An aspartate on a strand of the bacterial YlxP-like protein was the focal point of the site examined here, a mostly acidic surface of strands and helix modelled in complex with an antibody Fv. All structures and effects on binding below were inferred by computation, and none was measured.

Target sequence: MIVGLCRVELRVPMSQSLKNKRGVLKSMINRIKNRFNVSISEVAKHDDLKLASLGIVTVSCDRIYVEKLLNKVLDYIEANYIEVQLLDESIEFI

Starting design: VH: EVQLVESGGGLVQPGGSLRLSCAASGFTFEHIAMNWVRQAPGKGLEWVGQILRKSQGGTTHYAESVKGRFTISRDDSKNSLYLQMNSLKTEDTAVYYCARTSRATGLGFRYWGQGTTVTVSS VL: DIVMTQTPLSLSVTPGQPASISCKSSQSLVNEEGYSGLNWVLQKPGQSPQRLIYEASNRSSGVPDRFSGSGSGTDFTLKISRVEAEDVGVYYCMQSYELPTFGQGTKLEIK

Structure prediction before any mutation:
Amino acid sequence: MIVGLCRVELRVPMSQSLKNKRGVLKSMINRIKNRFNVSISEVAKHDDLKLASLGIVTVSCDRIYVEKLLNKVLDYIEANYIEVQLLDESIEFI
Amino acid sequence: EVQLVESGGGLVQPGGSLRLSCAASGFTFEHIAMNWVRQAPGKGLEWVGQILRKSQGGTTHYAESVKGRFTISRDDSKNSLYLQMNSLKTEDTAVYYCARTSRATGLGFRYWGQGTTVTVSS
Amino acid sequence: DIVMTQTPLSLSVTPGQPASISCKSSQSLVNEEGYSGLNWVLQKPGQSPQRLIYEASNRSSGVPDRFSGSGSGTDFTLKISRVEAEDVGVYYCMQSYELPTFGQGTKLEIK
């Protein structure tokens, strides 16, 4: 059993309020949940006007599959959410 | 996990040529700009050059010290970065690192390889 | 090219004590969004470089919170609140505002 954990640091540069930031993130998180077999939520920096930290996890018996799936989520964020800037990321296997 | 593995270093005479490779894994290589950074023995880090991702035209940029002598290329089908070094000089003696940014450009070099050693000596 | 100047070039610190390294750029590193393209890089003995800090003050994933970066524009500082034995190495500032350039490095040693 392989558990993949992806940590993501994001910026929403056009955000003018916490409601604004949270709306962008909620929409993105929901689309990711619907498209990919992952669990995802905002895990830190909830009170930062522009920054957010996300946690993304998935499980499989195949480490290569897990790594490819998490990279596809990162690629999806970058390609489809111009209002979101992907600053830093890391992938661990448990 | 992200891995960058350089190879092709060795001993070469002044005026000679050498081709370095960097094998990449753990990320979507074609979406990422790649860089070469070197470190002469006992010295600091020196940026050598970059190649932008294919969607940005694969444009290259070089440090003045290597312009006209070094050529960076990439093969996205092989997840590989290359450095062709021509007209080598003794001052090109260094450990050469392959490096990439975070997925967003302009945030420095998030991941580095182990380095490969080039020695230019008669 | 943007010249990056570090001070000091060498630092010897008793374990548990703070350390501070300064970096100055020959021109402003602030982009049109107000962020400074300044990074801190550590190279431990016998290892490849690793990014510690990006955009002047953001720690990379896995970097301990005893490391902090500050500054904007042309003047930047890296601080280590309590130096540990594993912090030994050479620290570089690096600008990524345009084509990258590095400072000369600051060697940190334990007394």

The prefixes H: and L: mark the binder's heavy and light chains, and target residues have no prefix. Numbering is sequential along each chain.

In the starting design, that aspartate, D88, formed salt bridges with H:R110 and L:R51. Beside it, L87 lay against H:L107 and L:Y54, and E89 paired with H:R100. CDR-H1 ran along the helix at N71 and D75, while L:Y35 and L:E55 met R11. Each trial was compared with the working design, the best variant up to that point.

## Trial 1

H:R103T with L:Y35E gave a far poorer predicted binder, which could not be placed reliably on the target. H:R103 had paired with D75 and E78, hydrogen-bonded to N71 and rested against L74 and L86, a span that short, neutral threonine is unlikely to cover. L:Y35 had lain against R11 and hydrogen-bonded to it, so either swap could have been responsible.

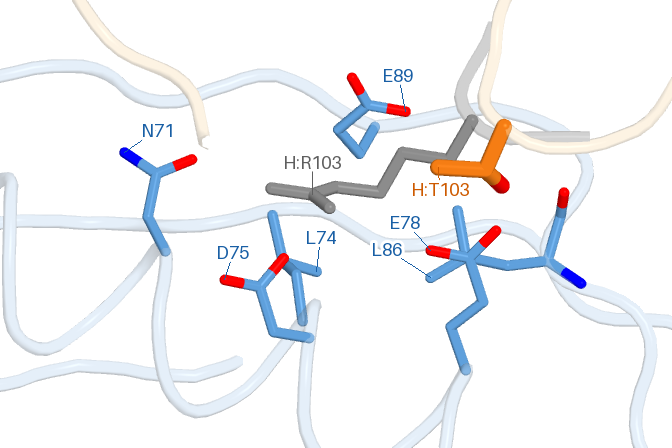
H:R103T laid onto the earlier design's pose near N71, D75 and E78, with the old side chain gray, the new one orange and target residues blue. Dashes in these pictures mark polar contacts in a single prediction; only those that persist from model to model count as bonds in the text.

## Trial 2

Combining H:G106P, H:R110D and L:Y97L left predicted affinity about the same, and the swaps were not kept. The H:R110 salt bridge to D88 gave way to an aspartate near the like-charged E89, while H:R103 gained contact with E89 and lost its hydrogen bond to N71. The other swapped positions made no consistent target contact before or after.

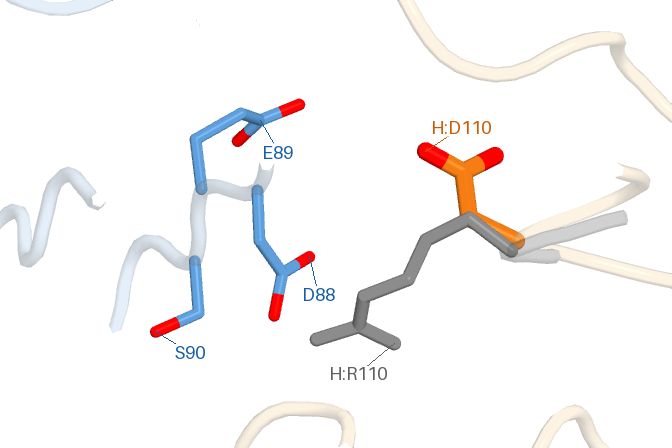
H:R110D beside D88, E89 and S90.

## Trial 3

With H:H31N and H:R53K, predicted affinity was higher, and both swaps entered the working design. H:H31 in CDR-H1 had simply leaned on D75, whereas asparagine hydrogen-bonded to it. In CDR-H2, lysine preserved the salt bridge to E78. An amide donating to a carboxylate is a plausible source of the gain, although neither swap was tested alone.

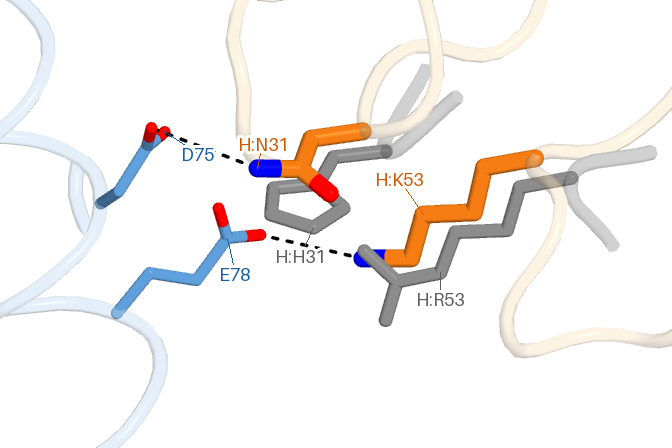
H:H31N and H:R53K with D75 and E78.

## Trial 4

H:T28S and H:R110D produced a comparable predicted binder, leaving the working design unchanged. Serine, which shares threonine's hydroxyl, kept the hydrogen bond to D75. H:D110 lost the D88 salt bridge and sat close to both D88 and E89, but H:R103 gained a salt bridge to E89, which may have offset the repulsion.

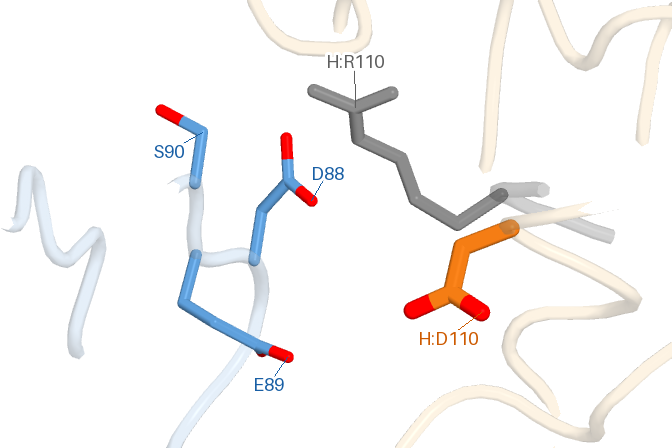
H:R110D near target residues D88 to S90.

## Trial 5

H:G26R was predicted to destabilize the complex. The backbone of this CDR-H1 glycine had hydrogen-bonded to N71. Arginine instead lay against E67, bringing its positive charge near R63, and the H:K53 salt bridge to E78 also disappeared. The lost bonds and the repulsion probably outweighed the new contact.

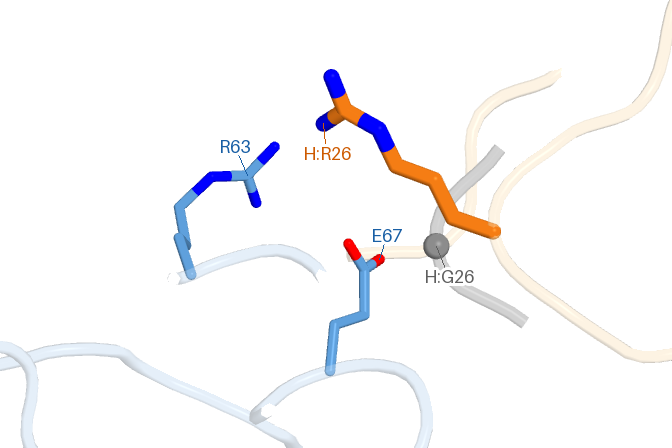
H:G26R with R63 and E67.

## Trial 6

H:G26Y lowered predicted affinity. No dependable binding geometry emerged, so the fate of the backbone bond to N71 was unknown. Because tyrosine is uncharged, the result suggested that bulk or lost backbone flexibility mattered here, beyond any repulsion.

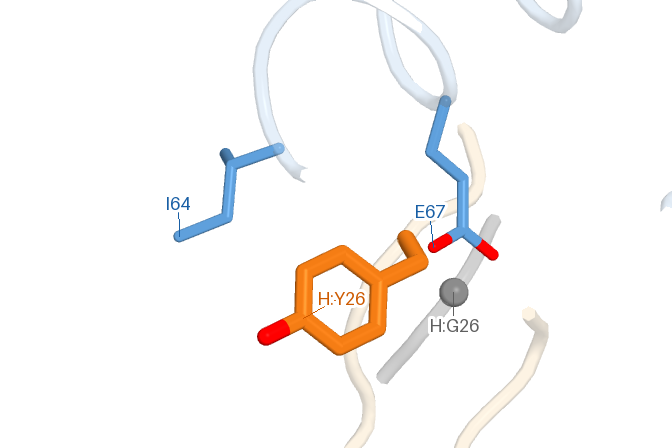
H:G26Y with I64 and E67.

## Trial 7

The variant carrying H:S102G and L:Y54A was a poorer predicted binder. The framework residue L:Y54 had covered L87 and D88, which H:S102 in CDR-H3 only grazed, and neither replacement held a contact. Loss of the aromatic surface seemed the likelier cause, though glycine might also have loosened the loop.

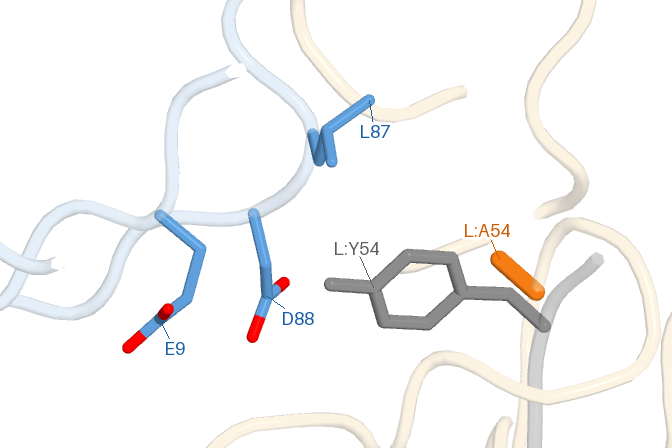
L:Y54A with E9, L87 and D88.

## Trial 8

H:A104L was predicted to stabilize the complex and was carried forward. Alanine at this CDR-H3 position had only brushed L86, whereas leucine settled against Q85. The longer side chain presumably buried enough of the strand to compensate for the accompanying loss of the hydrogen bond between H:R103 and N71.

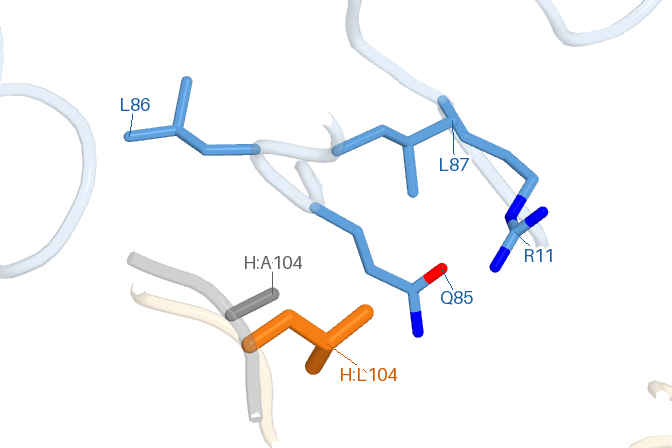
H:A104L among R11, Q85, L86 and L87.

## Trial 9

Predicted affinity was much lower with H:S102V and L:Y54R. Serine had skimmed L87 and tyrosine had covered L87 and D88, but the variant's placement was too uncertain to assign new contacts. Arginine may have been a poor substitute for a ring against L87, despite the nearby acid, or branched valine may have crowded the loop.

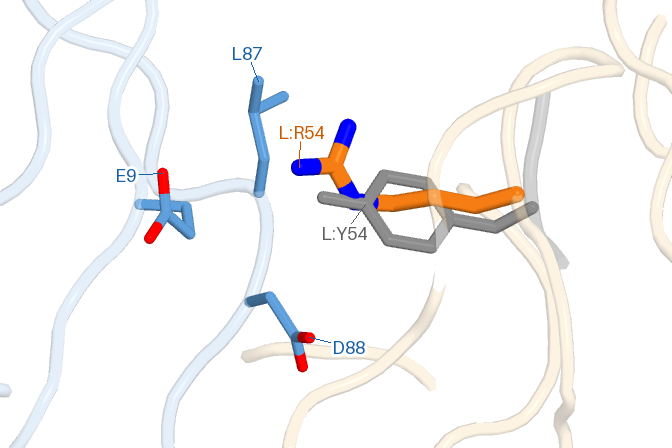
L:Y54R with E9, L87 and D88.

## Trial 10

Together, H:T28H, H:L104W and L:Y35W were predicted to destabilize the complex severely. The original residues had supplied a hydrogen bond to D75 and close contacts with Q85 and R11, respectively. Every replacement was larger, making crowding plausible, but the complex was not modelled reliably and no swap could be singled out.

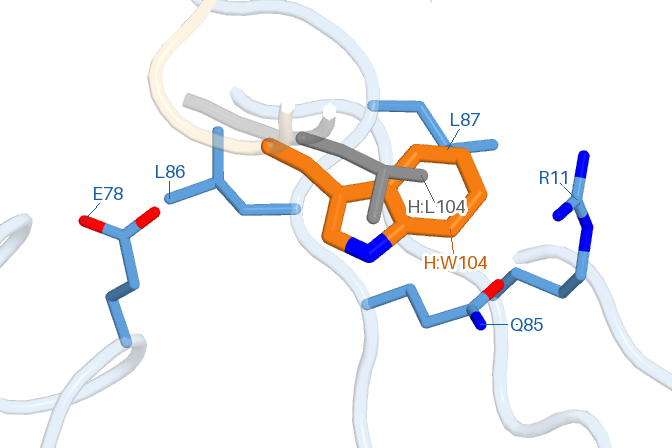
H:L104W among R11, E78, Q85, L86 and L87.

## Trial 11

H:G26M, L:Y35A and L:E55D yielded a much poorer predicted binder, with no well-defined bound arrangement. The light-chain swaps removed the ring beside R11 and shortened the acid that had paired with it. That may have weakened the hold on R11, while methionine replaced the glycine bonded to N71.

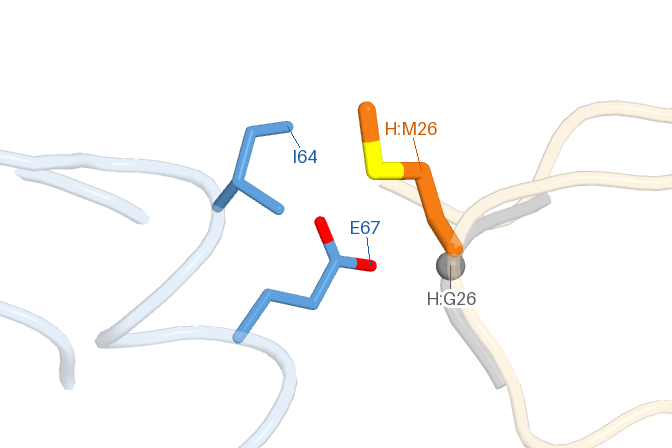
H:G26M with I64 and E67.

## Trial 12

On its own, H:L107W sharply lowered predicted affinity. This CDR-H3 leucine had made a hydrophobic contact with L87. The variant could not be positioned with confidence, but the outcome suggested a space that suited a branched aliphatic side chain and was too tight for an indole.

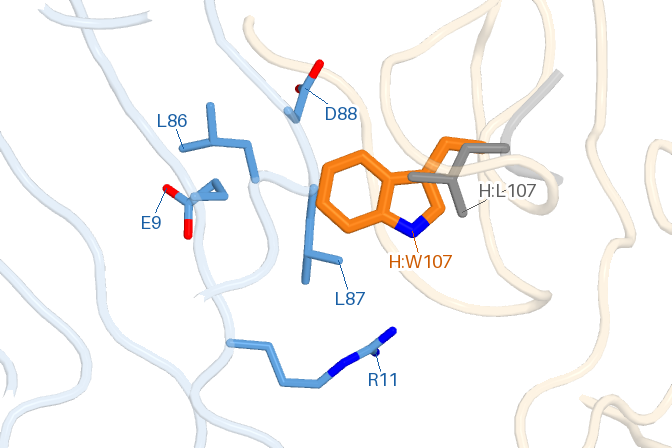
H:L107W laid onto the earlier design's pose near E9, R11, L86, L87 and D88.

## Trial 13

After H:G26H, L:Y35K and L:S60Q, predicted affinity was far lower. Previously, H:G26 had bonded to N71, L:Y35 had rested on R11 and L:S60 had scarcely reached D88. Lysine could have repelled R11, but no trustworthy model of the complex was available to support this or to separate the swaps.

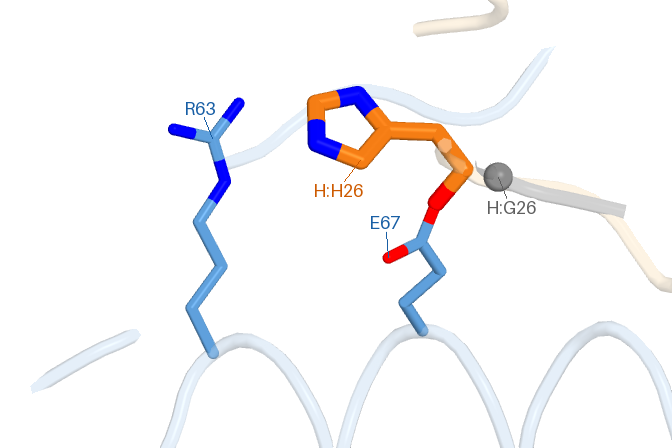
H:G26H with R63 and E67.

## Trial 14

Pairing H:G26H with H:Y111T made a poorer predicted binder. Histidine retained the backbone bond to N71 and also lay against E67, hydrogen-bonding to it. At the end of CDR-H3, threonine lost the tyrosine's hydrogen bond to the E89 backbone, although H:R110 acquired one. Removing the tyrosine or the glycine may have cost more than these new contacts returned.

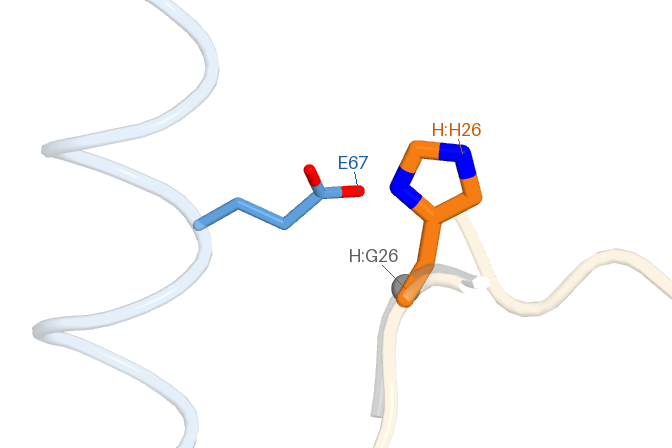
H:G26H beside E67.

## Trial 15

H:F27Q and H:Y111S were predicted to destabilize the complex greatly. Phenylalanine had made only glancing contact with N71, as glutamine did with E67 and N71. Serine lost the bond to the E89 backbone, which H:R110 again took up. Hydrogen bonds from H:E1 to E67, H:G26 to N71 and H:T28 to D75 all vanished, and H:E1 formed a backbone bond with I91. The aromatic residues may therefore have helped align the heavy chain with the helix, though their roles were not separated.

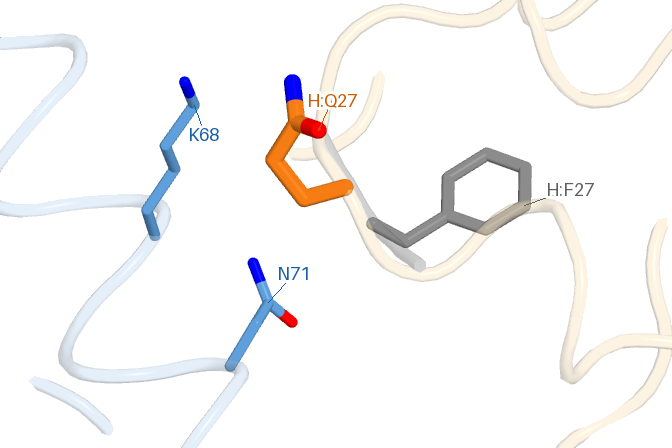
H:F27Q with K68 and N71.

## Trial 16

H:I32F with H:T105P gave a far better predicted binder, which became the working design. Neither position engaged the target consistently before or after, so direct contacts did not explain the gain. Phenylalanine might have improved packing within the binder, and proline might have stiffened CDR-H3 in a suitable shape.

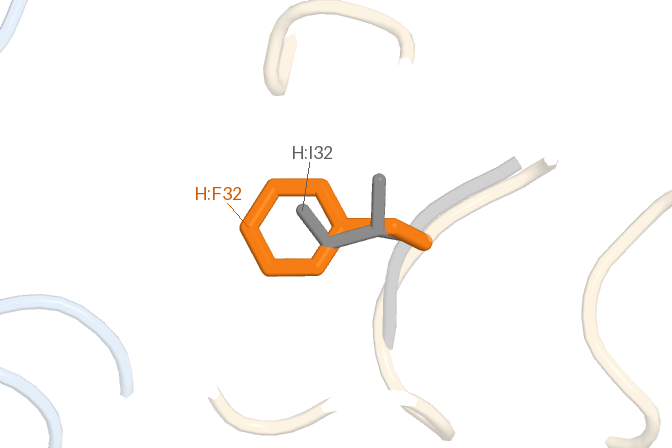
H:I32F, with no target residue close enough to be drawn.

## Trial 17

Predicted affinity was higher with H:L104H, L:N58R and L:E98S, and all were retained. Histidine kept the contact with Q85 and added a hydrogen bond between its backbone and that of L86. In CDR-L2, the long arginine reached the target's L51 and L87, where asparagine had made no lasting contact. L:S98, like the glutamate before it, did not steadily touch the target. Either added interaction could have contributed.

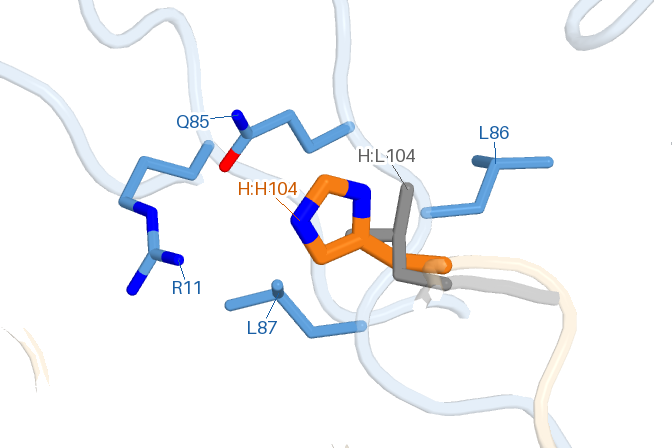
H:L104H among R11, Q85, L86 and L87.

## Trial 18

H:K53H resulted in lower predicted affinity and was not kept. By this stage lysine only just reached E78, and histidine made no persistent target contact. The hydrogen bond from H:N31 to D75 was also lost, suggesting that the shorter, mostly neutral side chain both reduced attraction to the acidic helix and disturbed the neighbouring loop.

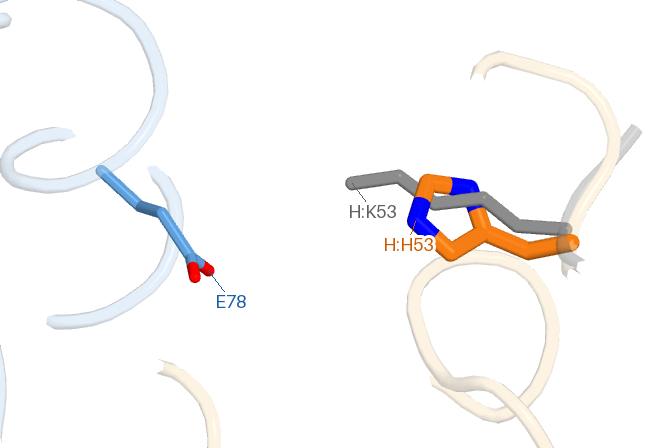
H:K53H beside E78.

## The final design and the target's preferences

The best design overall came from trial 17 and was a far better predicted binder than the start, with a confidently modelled interface. It differed from the start by H:H31N, H:I32F, H:R53K, H:A104H, H:T105P, L:N58R and L:E98S.

Final design: VH: EVQLVESGGGLVQPGGSLRLSCAASGFTFENFAMNWVRQAPGKGLEWVGQILKKSQGGTTHYAESVKGRFTISRDDSKNSLYLQMNSLKTEDTAVYYCARTSRHPGLGFRYWGQGTTVTVSS VL: DIVMTQTPLSLSVTPGQPASISCKSSQSLVNEEGYSGLNWVLQKPGQSPQRLIYEASRRSSGVPDRFSGSGSGTDFTLKISRVEAEDVGVYYCMQSYSLPTFGQGTKLEIK

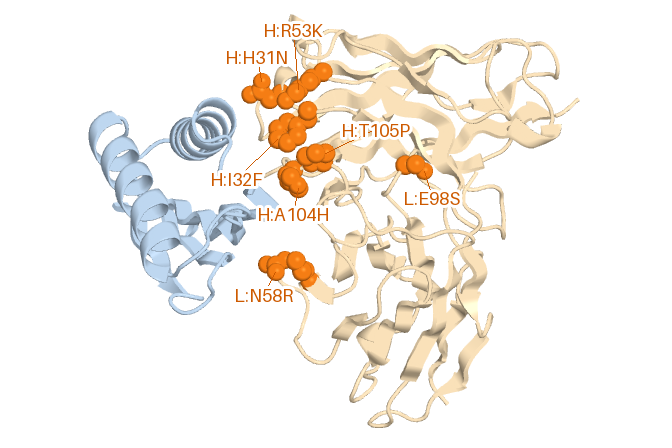
The whole final complex, with the target pale blue, the binder pale orange and side chains that differ from the start as orange spheres.

The predictions favored a binder that met the target's acids with long, basic side chains. In the final model, H:R103 bridged D75, E78 and E89 while lying against L74 and L86, H:R100 paired with E89, and L:R51 and H:R110 held D88. H:R110 appeared replaceable, since variants with aspartate there fared about equally. Along the helix, the preferred residues were compact hydrogen-bonding ones: H:G26 at N71, and H:T28 and H:N31 at D75.

On the strands, the predictions favored closely fitted cover for L87 from H:L107, L:Y54 and L:R58, a medium-sized residue such as H:L104 or H:H104 against Q85, and a ring and an acid, L:Y35 and L:E55, at R11. The pair H:F32 and H:P105 was strongly favored without steady target contact.

The clearest swaps to avoid, each tested alone, were large side chains in place of H:G26, tryptophan for H:L107 and histidine for H:K53. Replacing H:R103 or the aromatic residues H:F27, H:Y111, L:Y35 and L:Y54 also accompanied lower predicted affinity, but only in combinations, so their individual importance remained an inference.